Designing an antibody against GltC

The target was GltC, a bacterial transcriptional regulator, represented here by a sequence that may cover only one of its domains. The site combined a helical surface with a neighboring pair of short strands and the loop between them.

Target sequence: MDLRQLEYIVEIAEEKNITKAAKKLYITQSALNQTLLKLEKEIGEPLFERSKLNLYLTEIGKIYVEEAKKILEIKKKHMKKLMR

The binder was an antibody Fv with a heavy chain (HC) and a light chain (LC), each numbered sequentially. Binder residues carry HC or LC throughout, and unlabeled residues belong to the target.

Starting design: VH: DVQLQESGPSLVKPSQTLSLTCSVTGDSITRGDWSWIRKFPGNRLEYMGYVTNEGKTGYNPSLKSRISITRDTSKNQYYLDLNSVTTEDTATYYCANLNRGYWGQGTLVTVSA VL: DIVLTQSPATLSVTPGNSVSLSCRASQSVEQDLHWYQQKSHESPRLLIKYTFFRHSGIPSRFRGRGRGTRFRLSINSVETEDFGMYFCQQDLTLIDTFGGGTKLEIK

Predicted structure:
Amino acid sequence: MDLRQLEYIVEIAEEKNITKAAKKLYITQSALNQTLLKLEKEIGEPLFERSKLNLYLTEIGKIYVEEAKKILEIKKKHMKKLMR
Amino acid sequence: DVQLQESGPSLVKPSQTLSLTCSVTGDSITRGDWSWIRKFPGNRLEYMGYVTNEGKTGYNPSLKSRISITRDTSKNQYYLDLNSVTTEDTATYYCANLNRGYWGQGTLVTVSA
Amino acid sequence: DIVLTQSPATLSVTPGNSVSLSCRASQSVEQDLHWYQQKSHESPRLLIKYTFFRHSGIPSRFRGRGRGTRFRLSINSVETEDFGMYFCQQDLTLIDTFGGGTKLEIK
Repeated sequence: MDLRQLEYIVEIAEEKNITKAAKKLYITQSALNQTLLKLEKEIGEPLFERSKLNLYLTEIGKIYVEEAKKILEIKKKHMKKLMR
Repeated sequence: DVQLQESGPSLVKPSQTLSLTCSVTGDSITRGDWSWIRKFPGNRLEYMGYVTNEGKTGYNPSLKSRISITRDTSKNQYYLDLNSVTTEDTATYYCANLNRGYWGQGTLVTVSA
Repeated sequence: DIVLTQSPATLSVTPGNSVSLSCRASQSVEQDLHWYQQKSHESPRLLIKYTFFRHSGIPSRFRGRGRGTRFRLSINSVETEDFGMYFCQQDLTLIDTFGGGTKLEIK
């Protein structure tokens, strides 16, 4: 499990747009999409559902993002304690 | 337990408007995108157009001046109107939610004098 | 106006053998390439979404692969129920397009 993958998926979910998320992450849309695809293959399920105008989380995607946010928050708390 | 059912005439005369209804049960048409697709004799599929969860529409440019897709959320139905039909519009017409893999059974519409 | 070209147009196979169906896009569709089966007098059936993901209830003998402009659907150990038409579809653009289909028939 790569914490960078967690950050990428959370950013896609917040932007609801892979291109915008890639810009915020300072990577190409292709690189972010490849990361997403690799993760979805490992899980065996898509995390996002694309529609004509919108990008939505699947049920598995909602679970993944919820847990990813918890993991990332724990990392933030540990880093703050270490920097004191 | 999601069902889509096409309804409308099976025979339409040239120059008239072909009008079809898709009745949806088990899901709301305000969720996701809903489409019309037709299959010509010879097994060629053509995507006709869509209506989004917000009610916005988009049409295949080959049909743009002739096609209209509308909906009635209170009836959970969406509609196809295709104006000025010719015999080349003879096809089996499907309503579908392609993202979810939902398809109606299809309805054959024949355009003949 | 993305054109999807499927080959071969017809594929004859003895049950138990494996096959691979091709779909080529005129320009990249990324991973937004999907596969359908349609048997006579039935509605299309979604097999594979986003190049790789089997739809619910689809047997594991169906597998998709590809990226960009070149895609394949593999069917390992074809069963008698698998005969029919197979279509690829792209939805990267707002107006979807379908391939011309491959007919899978008994040899």

All structures were modelled, and each effect came from comparing computed interfaces rather than from measurement.

In the starting design, the loop's Lys52 was surrounded by HC Asp33, HC Tyr50, LC Leu94 and LC Asp96, among others. HC Arg100 formed a salt bridge with Glu49, and the LC reached across to the helix. This design served as the initial running best.

Binding-wise, the HC Trp34Arg variant was predicted to be improved. Neither side chain at this CDR-H1 position held a steady contact with the target, so the effect was probably indirect. The pose shifted: HC Asp33 gained a hydrogen bond to Ser51, HC Asn53 met Tyr56, and LC Gln31 moved from Leu37 to Ser30, while HC Tyr47 and HC Thr52 let go of Lys52. This candidate became the running best.

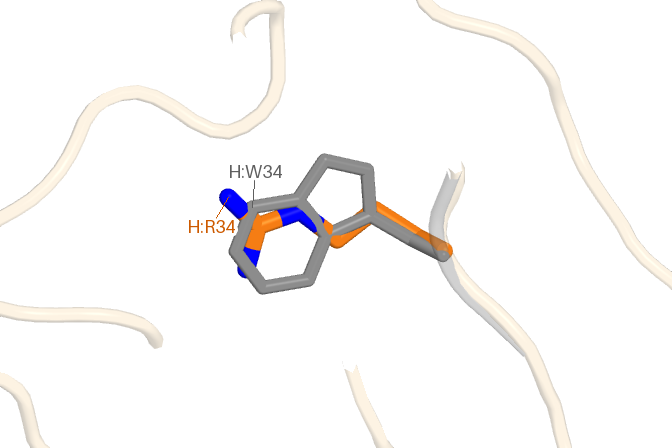
HC Trp34Arg, with the old binder laid onto the new pose, the old side chain gray and the new one orange; target residues are blue in the close-ups, but none is near enough to appear here. The close-ups each come from a single predicted structure, whose polar contacts are dashed; the text goes by what most predictions agree on, which may be fewer bonds.

When LC Gln31Phe was introduced into the running best, predicted binding declined. The glutamine, in CDR-L1, had rested against Ser30, and the ring kept that contact while adding Gln34. The contacts alone did not explain the decline, and the mutation was set aside.

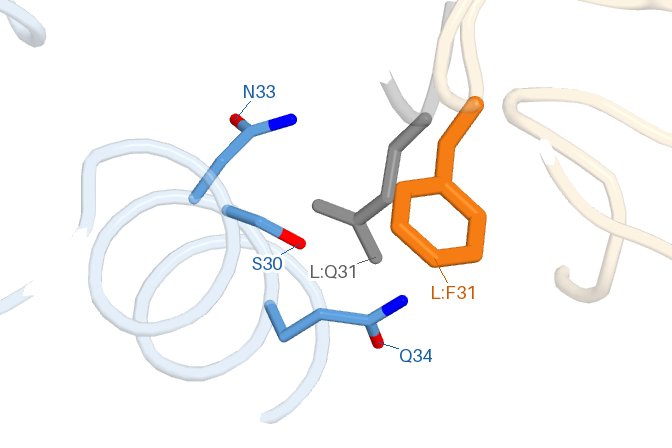
LC Gln31Phe with the target's Ser30, Asn33 and Gln34.

Together, HC Gly32Arg, HC Tyr50Thr, HC Asn99Leu and LC Asp96Ser severely compromised predicted affinity and were discarded. The candidate could not be placed reliably on the target. Previously, HC Gly32 had grazed Glu49, HC Tyr50 had lain against Lys52, HC Asn99 had hydrogen-bonded to the Arg50 backbone, and LC Asp96 had paired with the charge of Lys52. Several supports were altered at once, so none could be singled out.

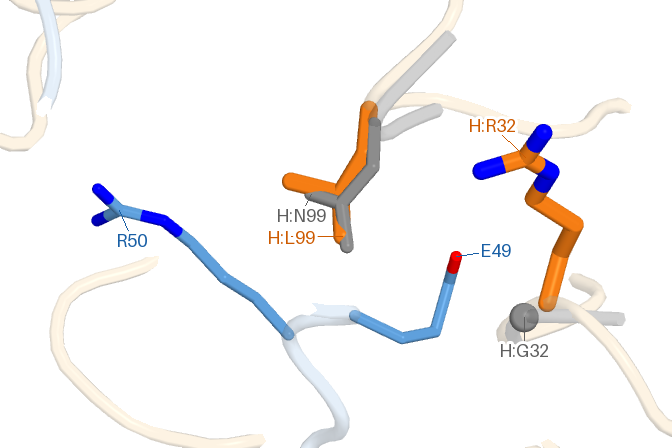
HC Gly32Arg and HC Asn99Leu laid onto the earlier design's pose, with Glu49 and Arg50.

In binding terms, the HC Glu54Arg variant was predicted to be greatly impaired. The CDR-H2 glutamate had formed a hydrogen bond with the target's Asn54, whereas the arginine variant had no trustworthy pose. Replacing a hydrogen-bond acceptor with a long, positive donor probably suited this lysine-bearing loop poorly. The glutamate stayed.

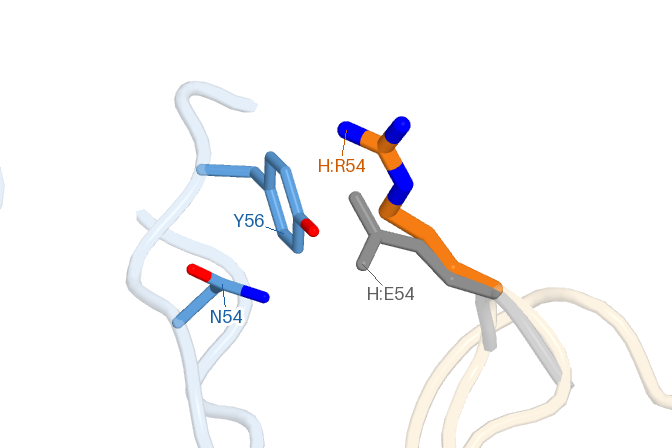
HC Glu54Arg laid onto the earlier design's pose, with Asn54 and Tyr56.

With HC Asn53Pro added to the running best, modelled binding improved. Proline leaned against Tyr56 as asparagine had, and LC Leu94 lost touch with Leu53. Proline restricts the backbone and sits well against aromatic rings, so it may have steadied CDR-H2 beside the tyrosine. The mutation was carried forward.

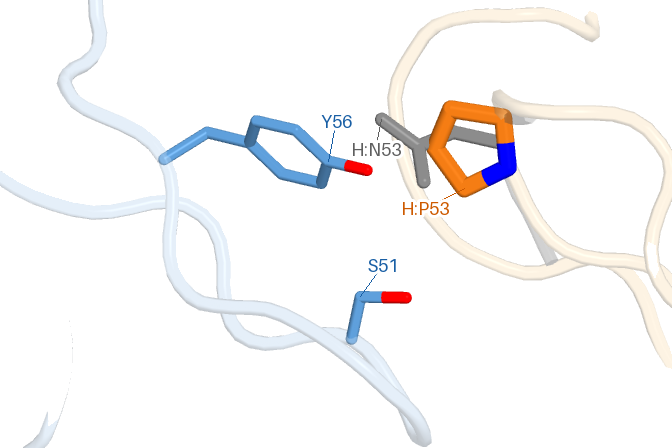
HC Asn53Pro with Ser51 and Tyr56.

The combination of HC Thr52Ile, HC Lys56Ile, HC Arg100Gly and LC Asp91Glu compromised expected affinity and was dropped. Both isoleucines preserved contact with Leu53, HC Ile52 also reached Lys52, and LC position 91 remained at the fringe of Lys52. Glycine, however, erased the CDR-H3 salt bridge to Glu49. That was a plausible cause, though not an isolated one, and LC Tyr50 also lost a hydrogen bond to Arg50.

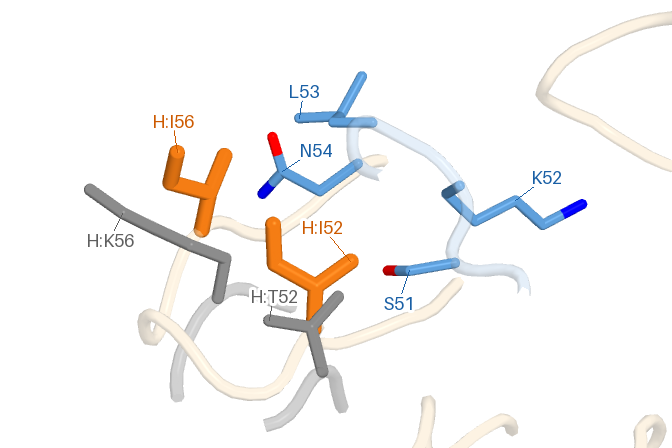
HC Thr52Ile and HC Lys56Ile with Ser51, Lys52, Leu53 and Asn54.

For binding, the variant carrying LC Tyr50Ala and LC Leu94Ile was predicted to be heavily impaired. The CDR-L2 tyrosine had spanned Leu37 and Arg50 and hydrogen-bonded to the latter, while alanine reached neither. In CDR-L3, isoleucine kept the backbone hydrogen bond to Lys52 but lost leucine's snug fit against it. Losing the ring that linked helix and strand probably mattered, although the mutations were not separated. Neither was kept.

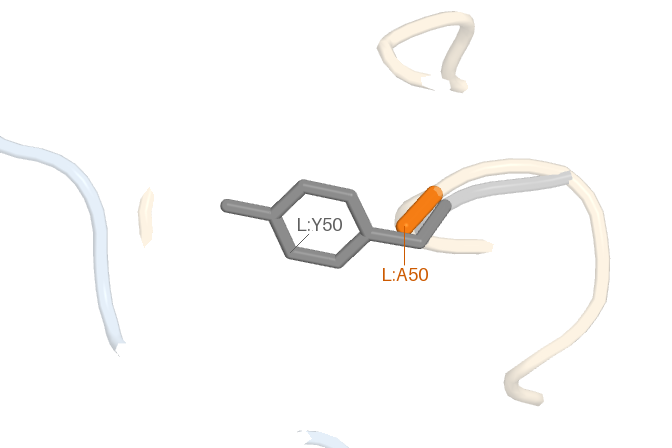
LC Tyr50Ala, with the old binder laid onto the new pose and no target residue near enough to draw.

When LC Gln31Phe was introduced into the running best, which now held HC Pro53, predicted binding declined. Here the glutamine had touched Ser30 and hydrogen-bonded to Gln34. Phenylalanine retained only the Ser30 contact, and LC Phe53 also came away from Gln34. In this setting the ring seemed to offer nothing in exchange for the polar bond, and the running best stood.

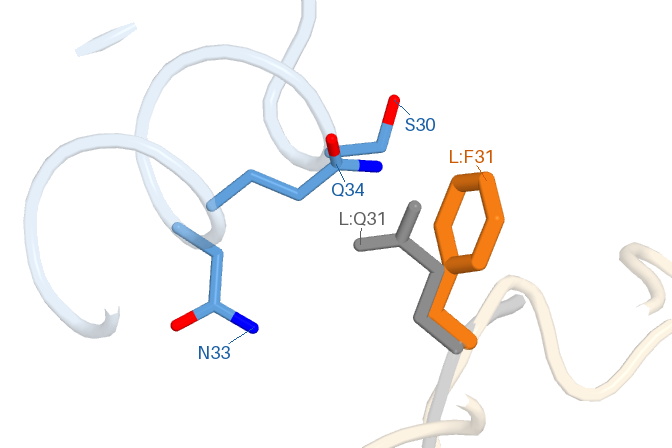
LC Gln31Phe alongside Ser30, Asn33 and Gln34.

The paired mutations HC Arg31Tyr and LC Asp96Glu compromised computed affinity and were not retained. Tyrosine made fuller contact with Glu49 than arginine had, and the longer glutamate preserved the salt bridge to Lys52. The contacts therefore offered no clear explanation, although removing a positive charge near Glu49 or altering the bridge's geometry could have contributed.

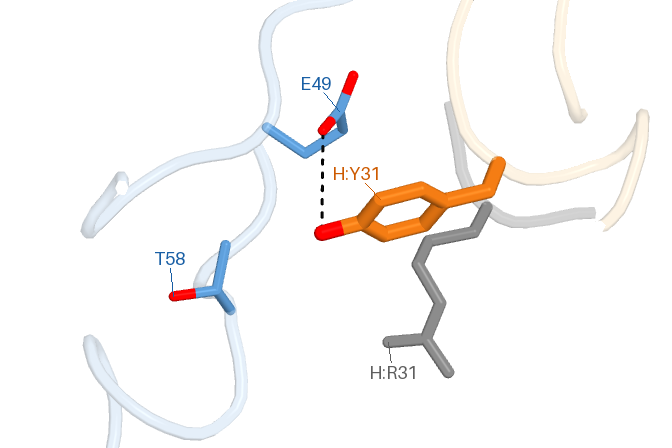
HC Arg31Tyr with Glu49 and Thr58.

Binding-wise, the variant with HC Gly32Ser and LC Glu30Asp was predicted to be improved. Serine settled against Glu49, which glycine had only brushed. The shorter aspartate gave up a marginal contact with Gln29, while neighboring LC Gln31 gained a hydrogen bond to Ser30 and LC Phe53 left Gln34. Either small adjustment might have refined the fit, and both entered the running best.

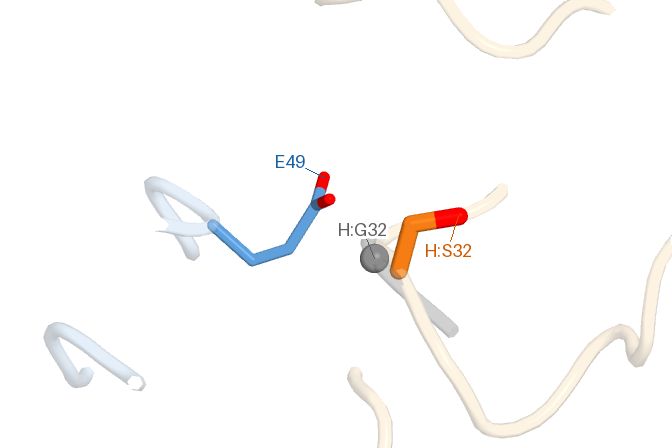
HC Gly32Ser with Glu49.

Once HC Thr52Val was placed in the running best, predicted binding held roughly steady. Valine has nearly the shape of threonine and touched Leu53 in the same way, suggesting that the hydroxyl contributed little. HC Asp33 lost some contact with Lys52. The running best was unchanged.

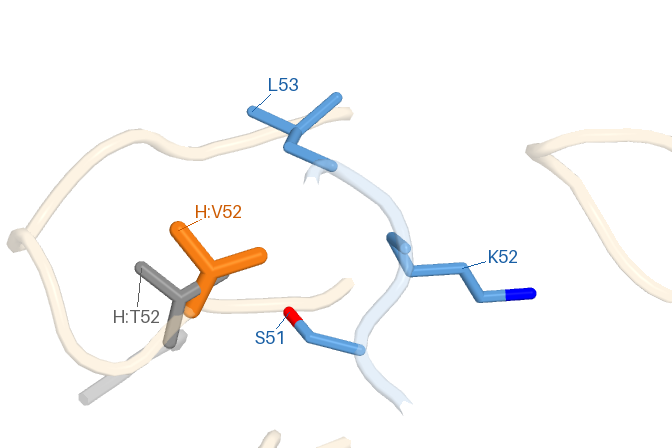
HC Thr52Val with Ser51, Lys52 and Leu53.

The HC Arg31Tyr and HC Asp33Tyr mutations together sharply compromised modelled affinity and were rejected. HC position 31 stayed at the edge of Glu49. HC Tyr33 lay along Arg50, Ser51 and Lys52, but lacked the aspartate's hydrogen bonds to Ser51 and the Lys52 backbone. HC Asn99 gained a bond to Glu49 as HC Ser32 lost contact with it. The missing aspartate bonds were the likeliest cost, though that mutation was never tested alone.

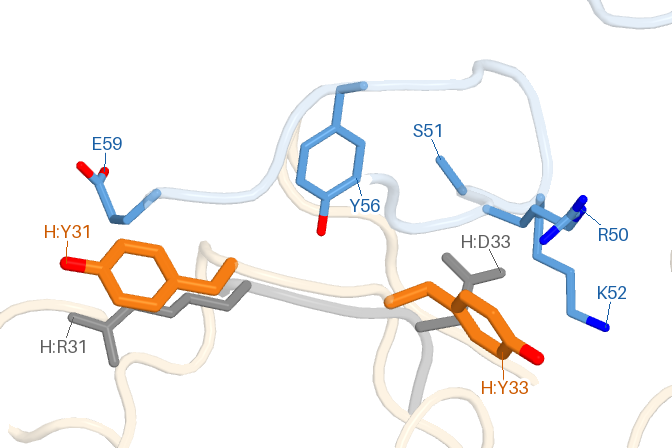
HC Asp33Tyr and HC Arg31Tyr with Arg50, Ser51, Lys52, Tyr56 and Glu59.

As for binding, the HC Ser32Arg variant was predicted to be impaired. Where serine had simply touched Glu49, arginine formed a salt bridge with it and reached Tyr56, but the pose moved. The LC gained interactions with Leu37 and Arg50, while HC Asp33 lost its hydrogen bond to Ser51 and both HC Pro53 and HC Glu54 lost their hold on Tyr56. The long side chain apparently bought its salt bridge by unseating its neighbors, and serine was retained.

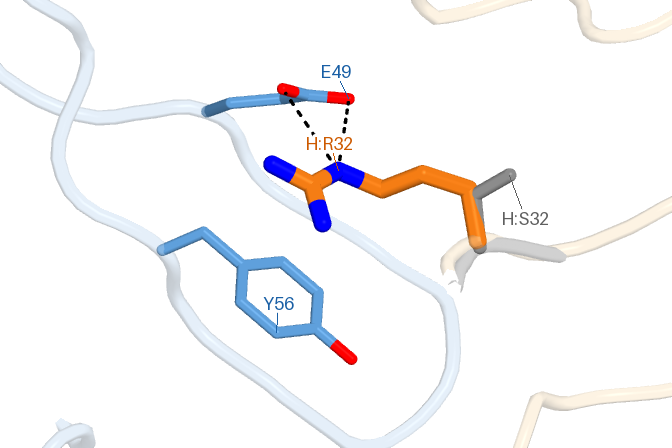
HC Ser32Arg with Glu49 and Tyr56, the old binder laid onto the new pose.

When HC Ser32Lys and HC Glu54Tyr were introduced together, expected binding declined steeply. No dependable pose emerged to replace the serine's contact with Glu49 or the glutamate's hydrogen bonds to Asn54 and Tyr56. Either mutation could have been responsible, since arginine alone had fared poorly at each position. Both were left behind.

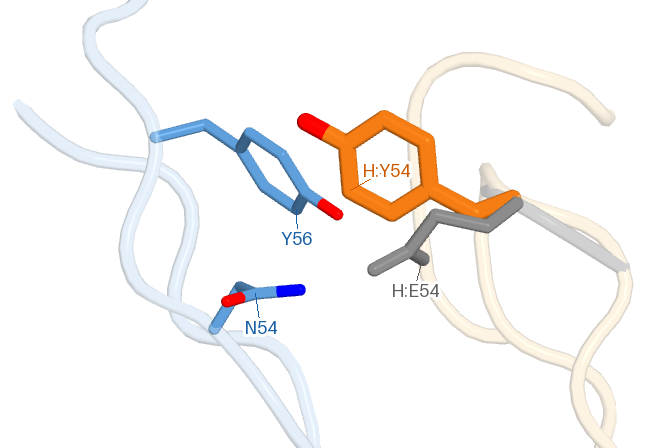
HC Glu54Tyr laid onto the earlier design's pose, with Asn54 and Tyr56.

The set of HC Thr52Val, LC Gln31Phe, LC Phe53Ile and LC Leu92Arg boosted predicted affinity and became the running best. HC Val52 touched Lys52 as well as Leu53. LC Phe31 exchanged the glutamine's hydrogen bonds to Ser30 and Asn33 for contact with Leu37, while staying against Gln34. LC Ile53 kept Leu37 and swapped Lys38 for Lys41, and LC Arg92 just reached Gln29, where leucine had made no steady contact.

Elsewhere, LC Phe52 joined the cluster at Leu37, LC Asp30 hydrogen-bonded to Ser30, and an unfavorable approach between LC Arg54 and Lys41 disappeared, although HC Ser32 lost Glu49. LC Gln31Phe had been unfavorable alone, so its ring may have needed these new surroundings to reach Leu37. No single mutation could take the credit.

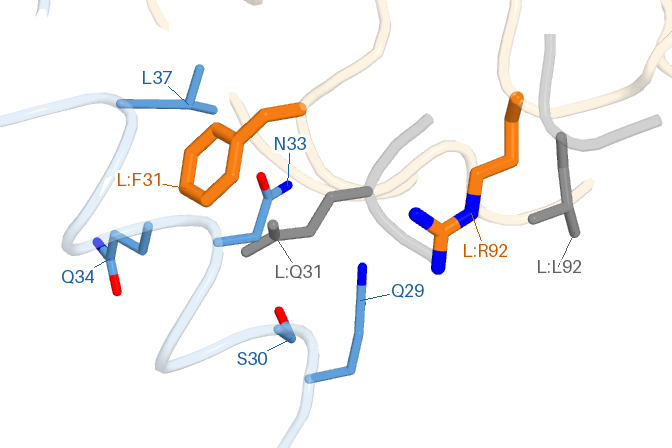
LC Gln31Phe and LC Leu92Arg with Gln29, Ser30, Asn33, Gln34 and Leu37.

That candidate was the best overall, with a confidently modelled interface and far better predicted binding than the start. It carried Gly32Ser, Trp34Arg, Thr52Val and Asn53Pro in the HC, and Glu30Asp, Gln31Phe, Phe53Ile and Leu92Arg in the LC.

Final design: VH: DVQLQESGPSLVKPSQTLSLTCSVTGDSITRSDRSWIRKFPGNRLEYMGYVVPEGKTGYNPSLKSRISITRDTSKNQYYLDLNSVTTEDTATYYCANLNRGYWGQGTLVTVSA VL: DIVLTQSPATLSVTPGNSVSLSCRASQSVDFDLHWYQQKSHESPRLLIKYTFIRHSGIPSRFRGRGRGTRFRLSINSVETEDFGMYFCQQDRTLIDTFGGGTKLEIK

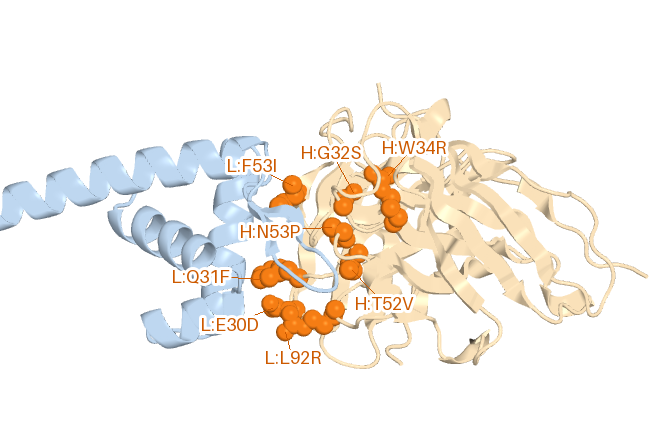
The whole final complex, with the target pale blue, the binder pale orange and side chains that differ from the start as orange spheres.

At the target's loop and strands, the predictions favored precise polar pairing: HC Asp33 for Ser51 and the Lys52 backbone, HC Glu54 for Asn54 and Tyr56, HC Asn99 and HC Arg100 for Glu49, and LC Asp96 for the charge of Lys52. HC Tyr50 and LC Leu94 flanked that lysine, threonine or valine served at HC 52, and proline was preferred at HC 53. Arginine at HC 34 seemed to help indirectly.

On the helix, they favored aromatic and branched side chains around Leu37, from LC Tyr50, LC Phe52, LC Ile53 and LC Phe31, with LC Asp30 and LC Arg67 supplying hydrogen bonds near Ser30. They disfavored long, positive side chains at HC 32, replacement of HC Glu54, and phenylalanine at LC 31 on its own, as well as combinations that removed HC Asp33, HC Arg100 or LC Tyr50.